The target was 2-hydroxymuconate tautomerase from Pseudomonadota.

Target sequence: MPGITLKISGEPNAELVRRVVPAITALTCEVLEKRPDQTVVVLDFVPHAHWFIHGRSLVEHGLNAFRLEVTVTDETNTKTQKARFHREAYGLLAELIGDLHAHSNVHVIDCRAGAYGYGGVTQEYRYQRG

Starting minibinder sequence: SNDVDVLVVDIDKYRFVIVVSEKGTRIYVMKPGTPAIYGKDADRLVYKYANDLKRILDKMGYSIIVTQEEDGNVTYRAWPQ

Backbone model:
Amino acid sequence: MPGITLKISGEPNAELVRRVVPAITALTCEVLEKRPDQTVVVLDFVPHAHWFIHGRSLVEHGLNAFRLEVTVTDETNTKTQKARFHREAYGLLAELIGDLHAHSNVHVIDCRAGAYGYGGVTQEYRYQRG
Amino acid sequence: SNDVDVLVVDIDKYRFVIVVSEKGTRIYVMKPGTPAIYGKDADRLVYKYANDLKRILDKMGYSIIVTQEEDGNVTYRAWPQ
């Protein structure tokens, strides 16, 4: 189960959401070899005035930004897959959002199977049941 | 860029996510209950469904060309009408 948290600078934008959610889902599933039906995206918009880089707001920078976090089960993805994901996710979001500050960032978070889950049970429990 | 669009097309059990930009076209193929389909398997499905994709995208205001090259590779490009 990949859990995706994406923050995008600016005001809520339904057209951007319509484009970003399927694209980031598809990319994550292809590059990290995850199942689409188990991929969760939580998306939030953060005003430019509340997003700071080098102590200055995005209003002052005149740029957009994103923060992408993807939680995966540890030992299920290689360094090569993660490197590809970092590169391609940044490129995709740069195209969809535009005018990005270079500090826009991607985090692939390895999580132990016993430390997270959904539906009230851990990922370790689900793996043991097959 | 504001000139990028994302089209979602469902045909049979497959979902095609088509990213259309000035830099080119990327197509991802997904099927519920399996990991993502990629590489030659994804290309084969894009080619198999090329006529359906052309018809559906046309109704969405997009054109698409899908070709099989001499080396067996599948190439494609989509653009707004």

All structures and outcomes here are computed predictions, untested by experiment.

## Candidate 1

The V4T/V17S/Y28L substitutions sharply reduced predicted affinity relative to the starting design, which remained the parent. The binder's Val4 had rested against target Glu95 and Leu96, Val17 against Pro22 and Ala26, and Tyr28 against Ala26, Leu27 and Glu30. The candidate could not be placed reliably on the target. Smaller side chains at 17 and 28 may have left that helical surface poorly covered.

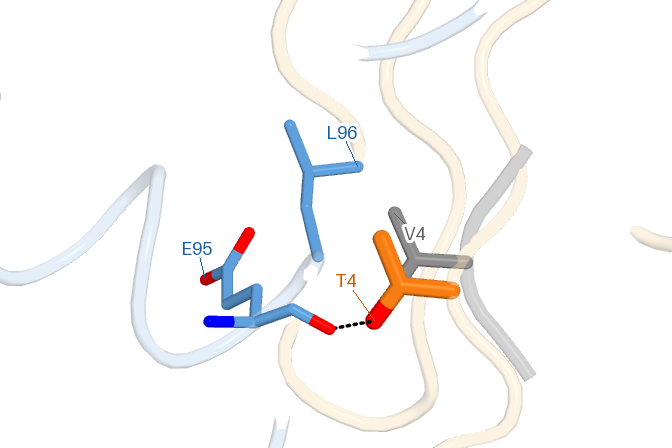
V4T is shown near target Glu95 and Leu96, with the old side chain gray, the new one orange and target residues blue. Dashes in these pictures mark polar contacts in a single prediction; some don't hold up in repeat predictions, and the text doesn't count them.

## Candidate 2

With D5S/A36V/Y38L, the binder was predicted to grip the target far worse than the parent. Its Asp5 had formed salt bridges with target Arg18 and Arg19, whereas uncharged Ser5 only grazed Arg19. Binder Leu38 still lay against target Glu30 but lacked tyrosine's hydrogen bond to Glu33, and Val36 added contact with target Pro36. Lost charge pairing was a plausible cause, though no change was isolated.

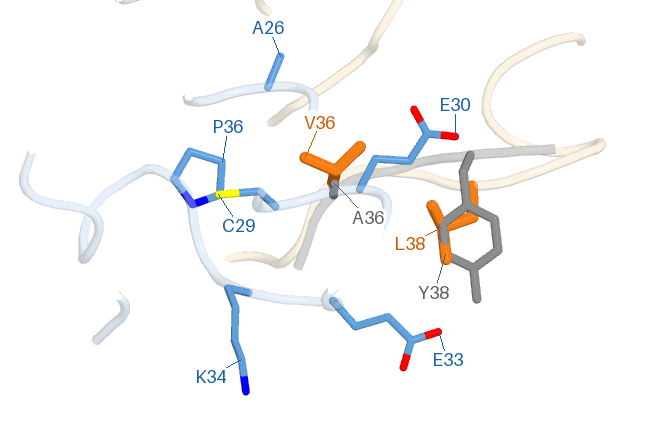
A36V and Y38L are shown with target Cys29, Glu30, Glu33 and Pro36.

## Candidate 3

Per the model, R26F/P35H probably lowered affinity greatly. In the parent, binder Arg26 paired with target Glu95, and binder Pro35 leaned on target Arg35. No dependable complex emerged for the candidate. Phenylalanine cannot form a salt bridge, and replacing proline can loosen a loop, so either change could have contributed.

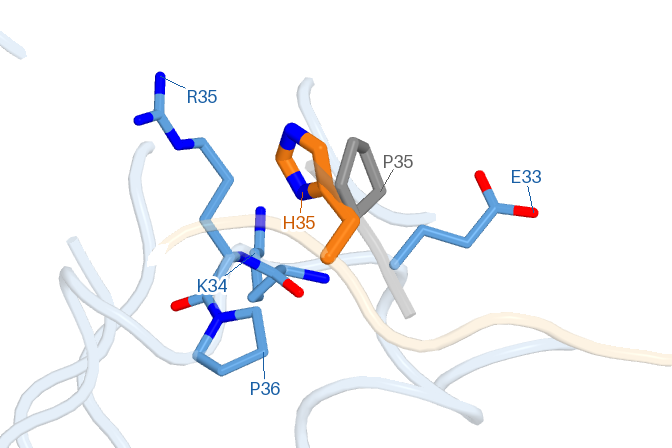
P35H is overlaid on the parent's pose beside target Glu33, Lys34, Arg35 and Pro36.

## Candidate 4

Taken together, S1M/V6P appeared to strongly disfavor predicted binding, leaving the binder's position uncertain. Binder Ser1 had made a backbone hydrogen bond with target Glu95. Val6, on the first strand, had packed against target Arg19 and Ala23 while its backbone bonded to Arg18. Proline lacks an amide hydrogen and restricts the backbone, so it may have distorted this strand.

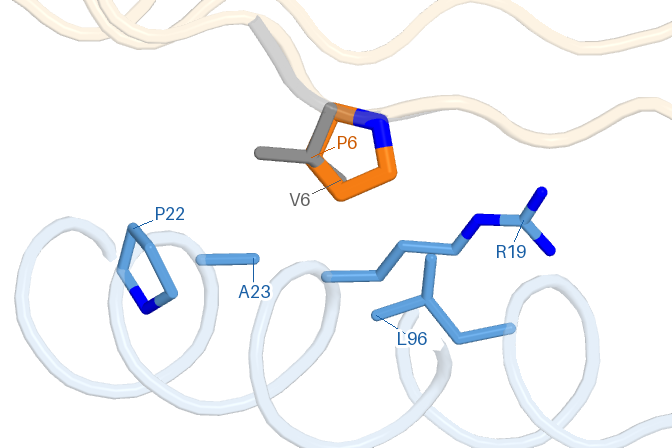
V6P is shown with target Arg19, Pro22, Ala23 and Leu96.

## Candidate 5

The V4T/Q68V substitutions enhanced predicted affinity, and this candidate became the parent. Binder Thr4 kept valine's backbone bond to target Arg19 and its packing on Glu95 and Leu96, while adding a hydrogen bond to Glu95. Threonine offers valine's branched shape plus a hydroxyl, which plausibly suited this partly polar patch. Binder position 68 made no lasting contact before or after, and Arg26 switched from target Glu95 to Glu30, near Arg84. In hindsight, V4T alone was unlikely to explain candidate 1.

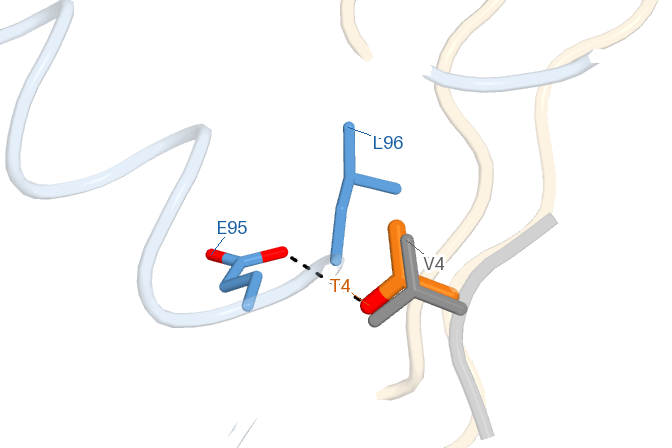
V4T is shown beside target Glu95 and Leu96.

## Candidate 6

With I37A/V68Q, the modelled grip was about the same, and the parent was kept. Neither replaced residue had steadily touched the target, and the new Ala37 only brushed target Glu30. Binder Tyr38 lost its hydrogen bond to target Glu33, suggesting that this bond mattered little.

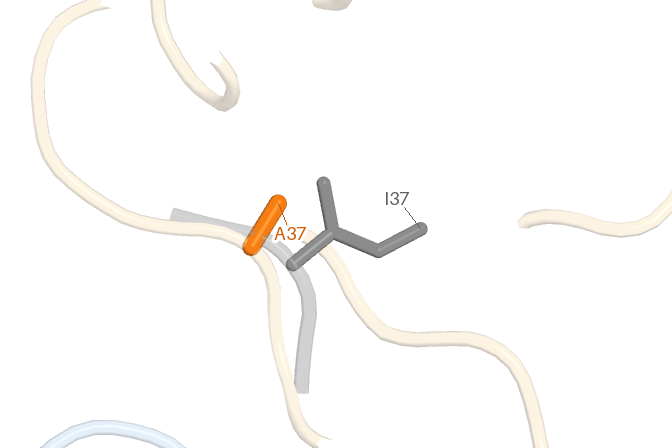
I37A is shown with no target residue close enough to draw.

## Candidate 7

According to the model, R26Y/Y38E probably lowered affinity by a wide margin. Binder Tyr26 lost arginine's salt bridge to target Glu30. Binder Tyr38 had lain against target Glu30 and Glu33, and Glu38 now put a negative charge beside both. It gained a salt bridge to target Arg84, but that apparently could not offset removing a positive charge and adding a negative one at an acidic patch.

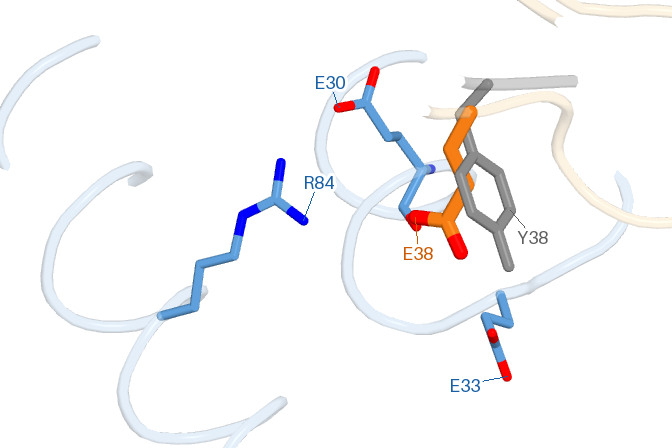
Y38E is shown with target Glu30, Glu33 and Arg84.

## Candidate 8

As a pair, E22K/A42K appeared to favor predicted binding, and both were carried into the new parent. Binder Ala42 had made no steady contact, but the longer, positive Lys42 reached from the helix to target Glu30, displacing Arg26 as its partner. Binder Ser1 also gained backbone hydrogen bonds with target Arg19, Leu96 and Ile97. Position 22 of the binder stayed out of steady contact, although its charge reversal may have contributed.

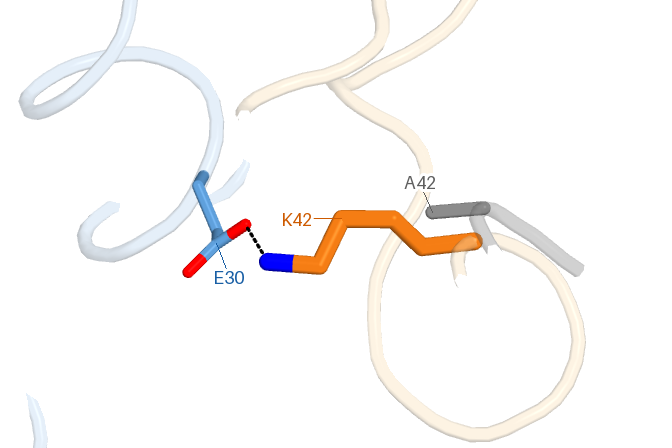
A42K is shown with target Glu30.

## Candidate 9

The V6R/V8A substitutions greatly reduced computed affinity, and no trustworthy pose was found. Binder Val6 had covered target Arg19 and Ala23, and Val8 had covered Pro22. Arginine would bring bulk and positive charge toward the target's own arginines, while alanine would offer Pro22 less nonpolar surface.

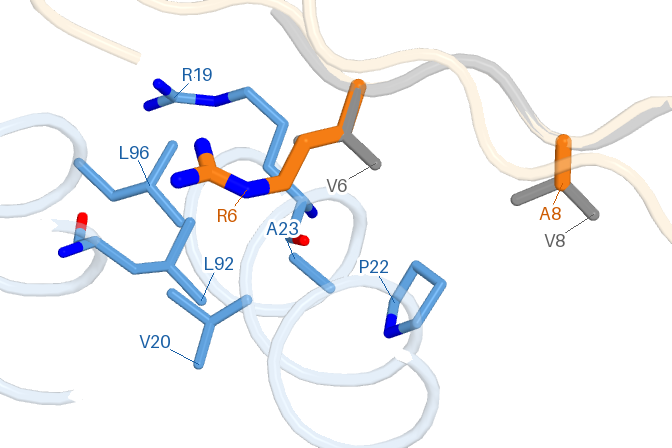
V6R and V8A are overlaid on the parent's pose near target Arg19, Pro22, Ala23 and Leu96.

## Candidate 10

With V8H/K31I, the binder was expected to hold the target much less well. Its His8 lost valine's packing against target Pro22, while position 31 merely skimmed target Pro36 as either lysine or isoleucine. That made V8H the likelier cause, since a polar ring is a poor substitute for valine against a nonpolar proline.

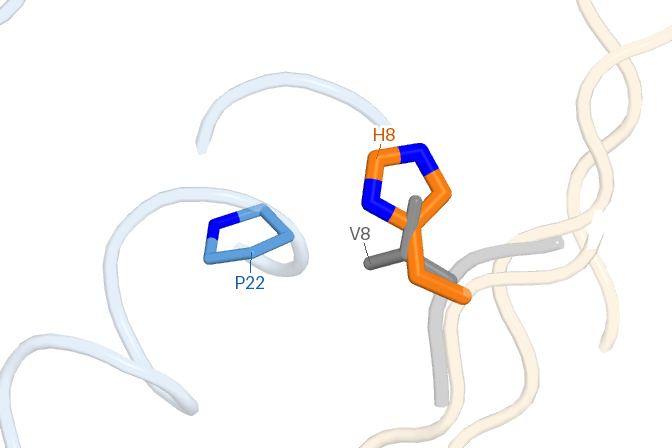
V8H is shown with target Pro22.

## Candidate 11

Per the model, V17M/V19W probably cut affinity severely. On the binder's second strand, Val17 had fitted against target Pro22 and Ala26, and Val19 had lightly touched Ala23. The candidate had no convincing placement, perhaps because the larger side chains held the sheet away from the target helix.

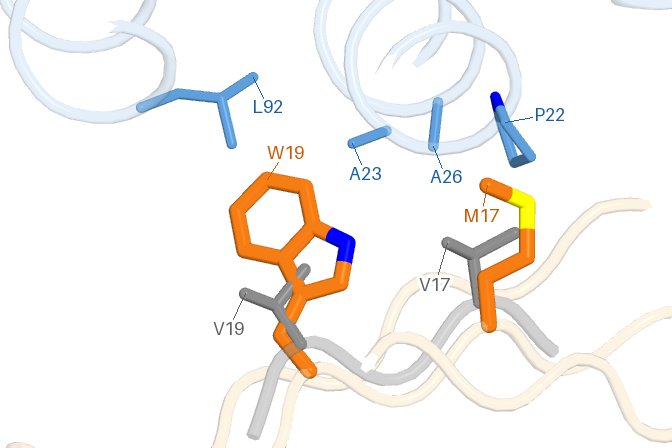
V17M and V19W are shown with target Pro22, Ala23, Ala26 and Leu92.

## Candidate 12

In combination, V6L/A36V appeared to weigh heavily against predicted binding. Binder Val6 had sat against target Arg19 and Ala23, and Ala36 against Cys29 and Glu30, but the new contacts could not be assigned reliably. Both changes kept nonpolar character while adding volume, suggesting that at least one site had little spare room.

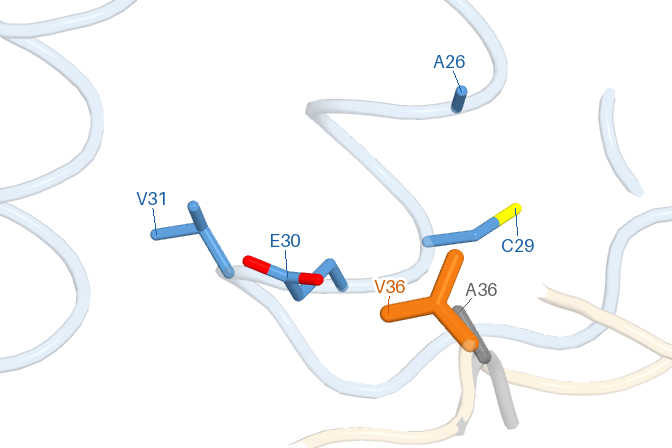
A36V is overlaid on the parent's pose near target Ala26, Cys29, Glu30 and Val31.

## Candidate 13

The T34R/K42A substitutions were about neutral for predicted affinity and were not kept. Binder Arg34, like threonine, only skirted the target loop around Arg35. Ala42 gave up the salt bridge to target Glu30, but binder Arg26 resumed it. Glu30 thus seemed to accept a positive partner from either position.

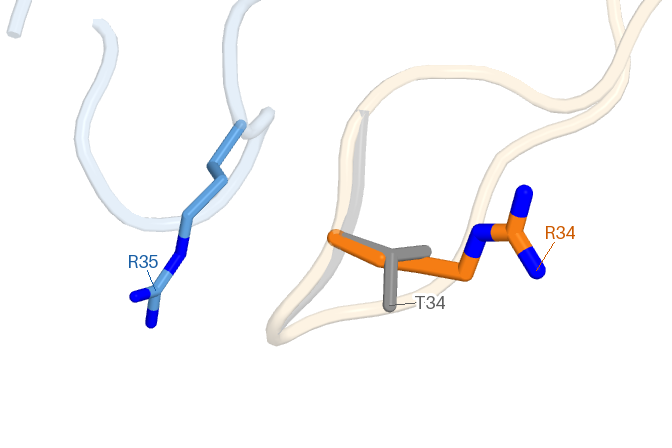
T34R is shown beside target Arg35.

## Candidate 14

With R26A/K42E, the computed grip was far weaker than the parent's. Binder Glu42 replaced the salt bridge to target Glu30 with a like charge, and Thr4 lost its hydrogen bond to target Glu95. Binder position 26 had no steady contact in either design, but alanine could not step in as arginine had in candidate 13. Unrelieved repulsion was a likely explanation.

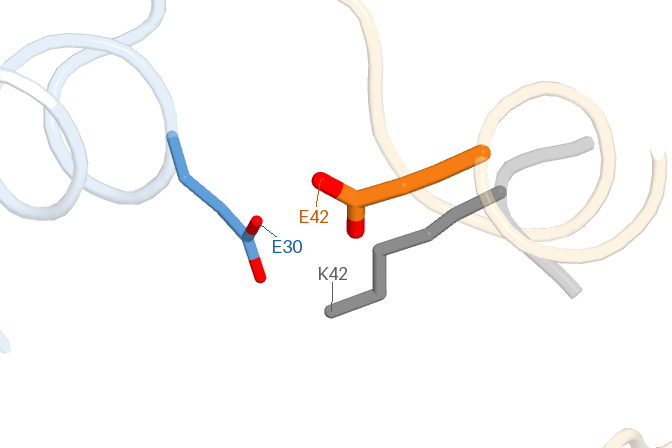
K42E is shown with target Glu30.

## Candidate 15

The model indicated that Y28T/A36R/K42E probably lowered affinity steeply. Binder Thr28 kept contact with target Ala26 and hydrogen-bonded to Glu30, but lost tyrosine's packing on Leu27 and Glu30. Binder Arg36 traded alanine's close fit for glancing contacts with target Cys29 and Lys34. Glu42 again faced target Glu30, and a renewed salt bridge from binder Arg26 did not rescue the combination.

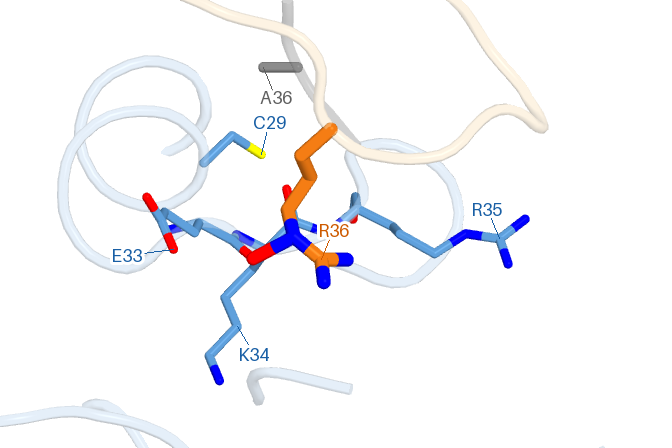
A36R is shown with the parent laid onto the new pose, near target Cys29, Glu33, Lys34 and Arg35.

## Candidate 16

Taken as a set, M30I/G33V/A36E appeared to strongly disfavor modelled binding, and the pose was unresolved. Binder Met30 had spanned target Ala26, Cys29 and Pro36, the Gly33 backbone had bonded to target Asp37, and Ala36 had nestled against Cys29 and Glu30. Branching at 30, lost flexibility at 33 or an acid beside target Glu30 could each have hurt.

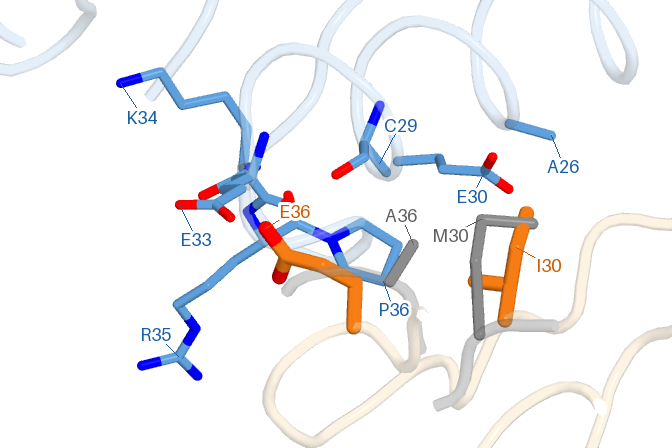
A36E and M30I are shown with target Ala26, Cys29, Glu30 and Pro36.

## Candidate 17

The T34I/Y38A/V68Q substitutions enhanced predicted affinity, making this candidate the parent. Binder Ile34 touched the target loop as lightly as threonine had, and Gln68, the starting residue restored, made no steady contact. Binder Ala38 still packed against target Glu30 without the hydrogen bond to Glu33, while Val19 gained packing on target Leu92. These contacts did not clearly explain the gain, but the tyrosine ring was evidently dispensable here.

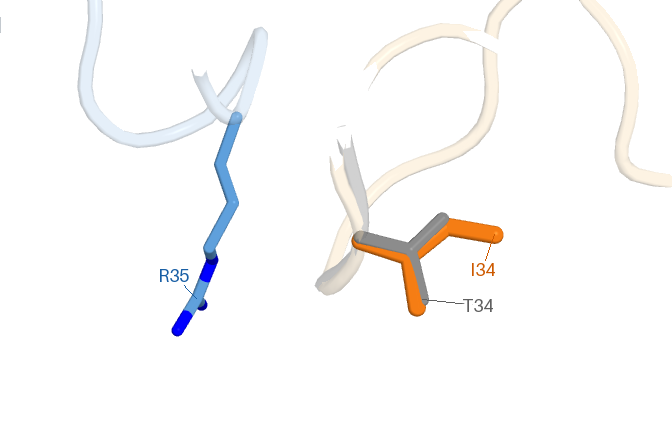
T34I is shown beside target Arg35.

## Candidate 18

With D5E/P32A, the binder was predicted to grip about as well as the parent, which was retained. Its Glu5, like aspartate, paired with target Arg18 while lying near Glu15, and Ala32 took over proline's contact with target Asp37. Preserving charge and packing may have sufficed, even though binder Thr4 lost its bond to target Glu95 and Val19 its contact with Leu92.

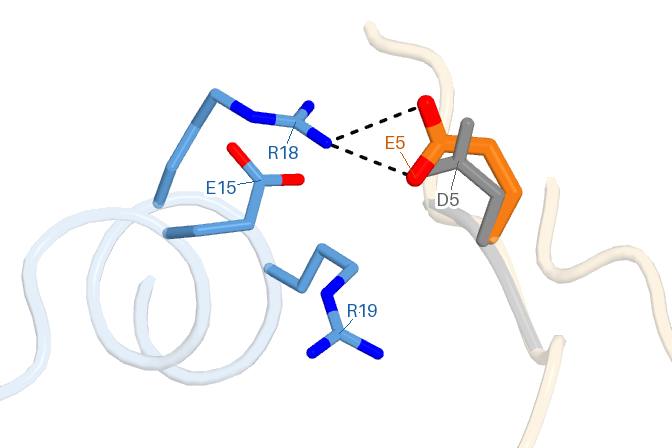
D5E is shown with target Glu15, Arg18 and Arg19.

## Candidate 19

Per the model, N2Q/V6Q probably lowered affinity drastically. Binder position 2 only grazed target Arg19 either way. Gln6 still lay against target Arg19 and Pro22, but lost valine's packing on Ala23 and the backbone bond to Arg18. A longer, polar side chain seemed a poor fit where compact valine had sat.

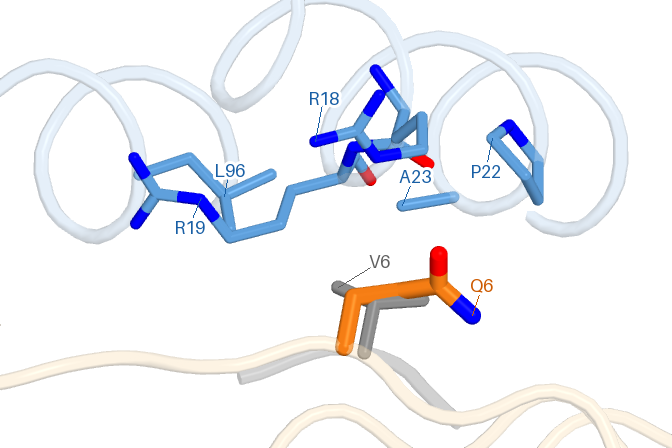
V6Q is shown with target Arg18, Arg19, Pro22, Ala23 and Leu96.

## What the predictions favor

Candidate 17 was the best design overall. It carried V4T/E22K/T34I/Y38A/A42K, ranked far above the start and had a confidently predicted interface.

Final sequence: SNDTDVLVVDIDKYRFVIVVSKKGTRIYVMKPGIPAIAGKDKDRLVYKYANDLKRILDKMGYSIIVTQEEDGNVTYRAWPQ

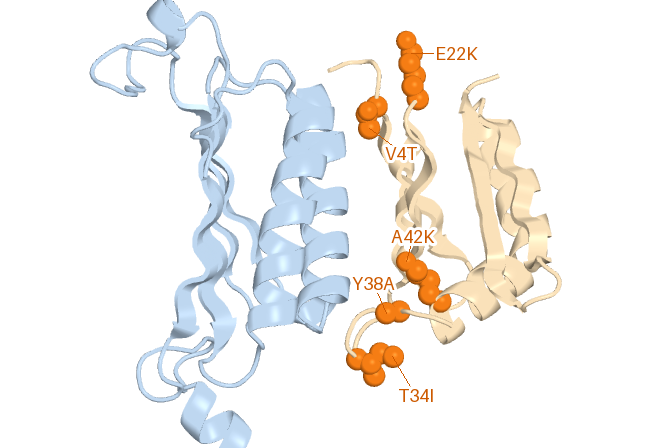
The final complex is shown with the target pale blue, the binder pale orange and side chains that differ from the start as orange spheres.

The predictions favored a closely fitted, largely nonpolar sheet over the target helix from Arg19 to Glu30, carried by binder valines at 6, 8, 17 and 19, Tyr28 and Met30, with a small Ala36 in the adjoining loop. Every candidate that altered one of these fared far worse, although none was changed alone.

Around that core, they favored threonine at binder position 4 near target Glu95, an acid at 5 for target Arg18, and a positive partner for target Glu30, from Lys42 or Arg26. Binder position 34 accepted varied side chains, and alanine sufficed at 38. They argued against acids at binder positions 36, 38 and 42, extra bulk at 36, proline at 6, and larger or polar replacements for the sheet's valines.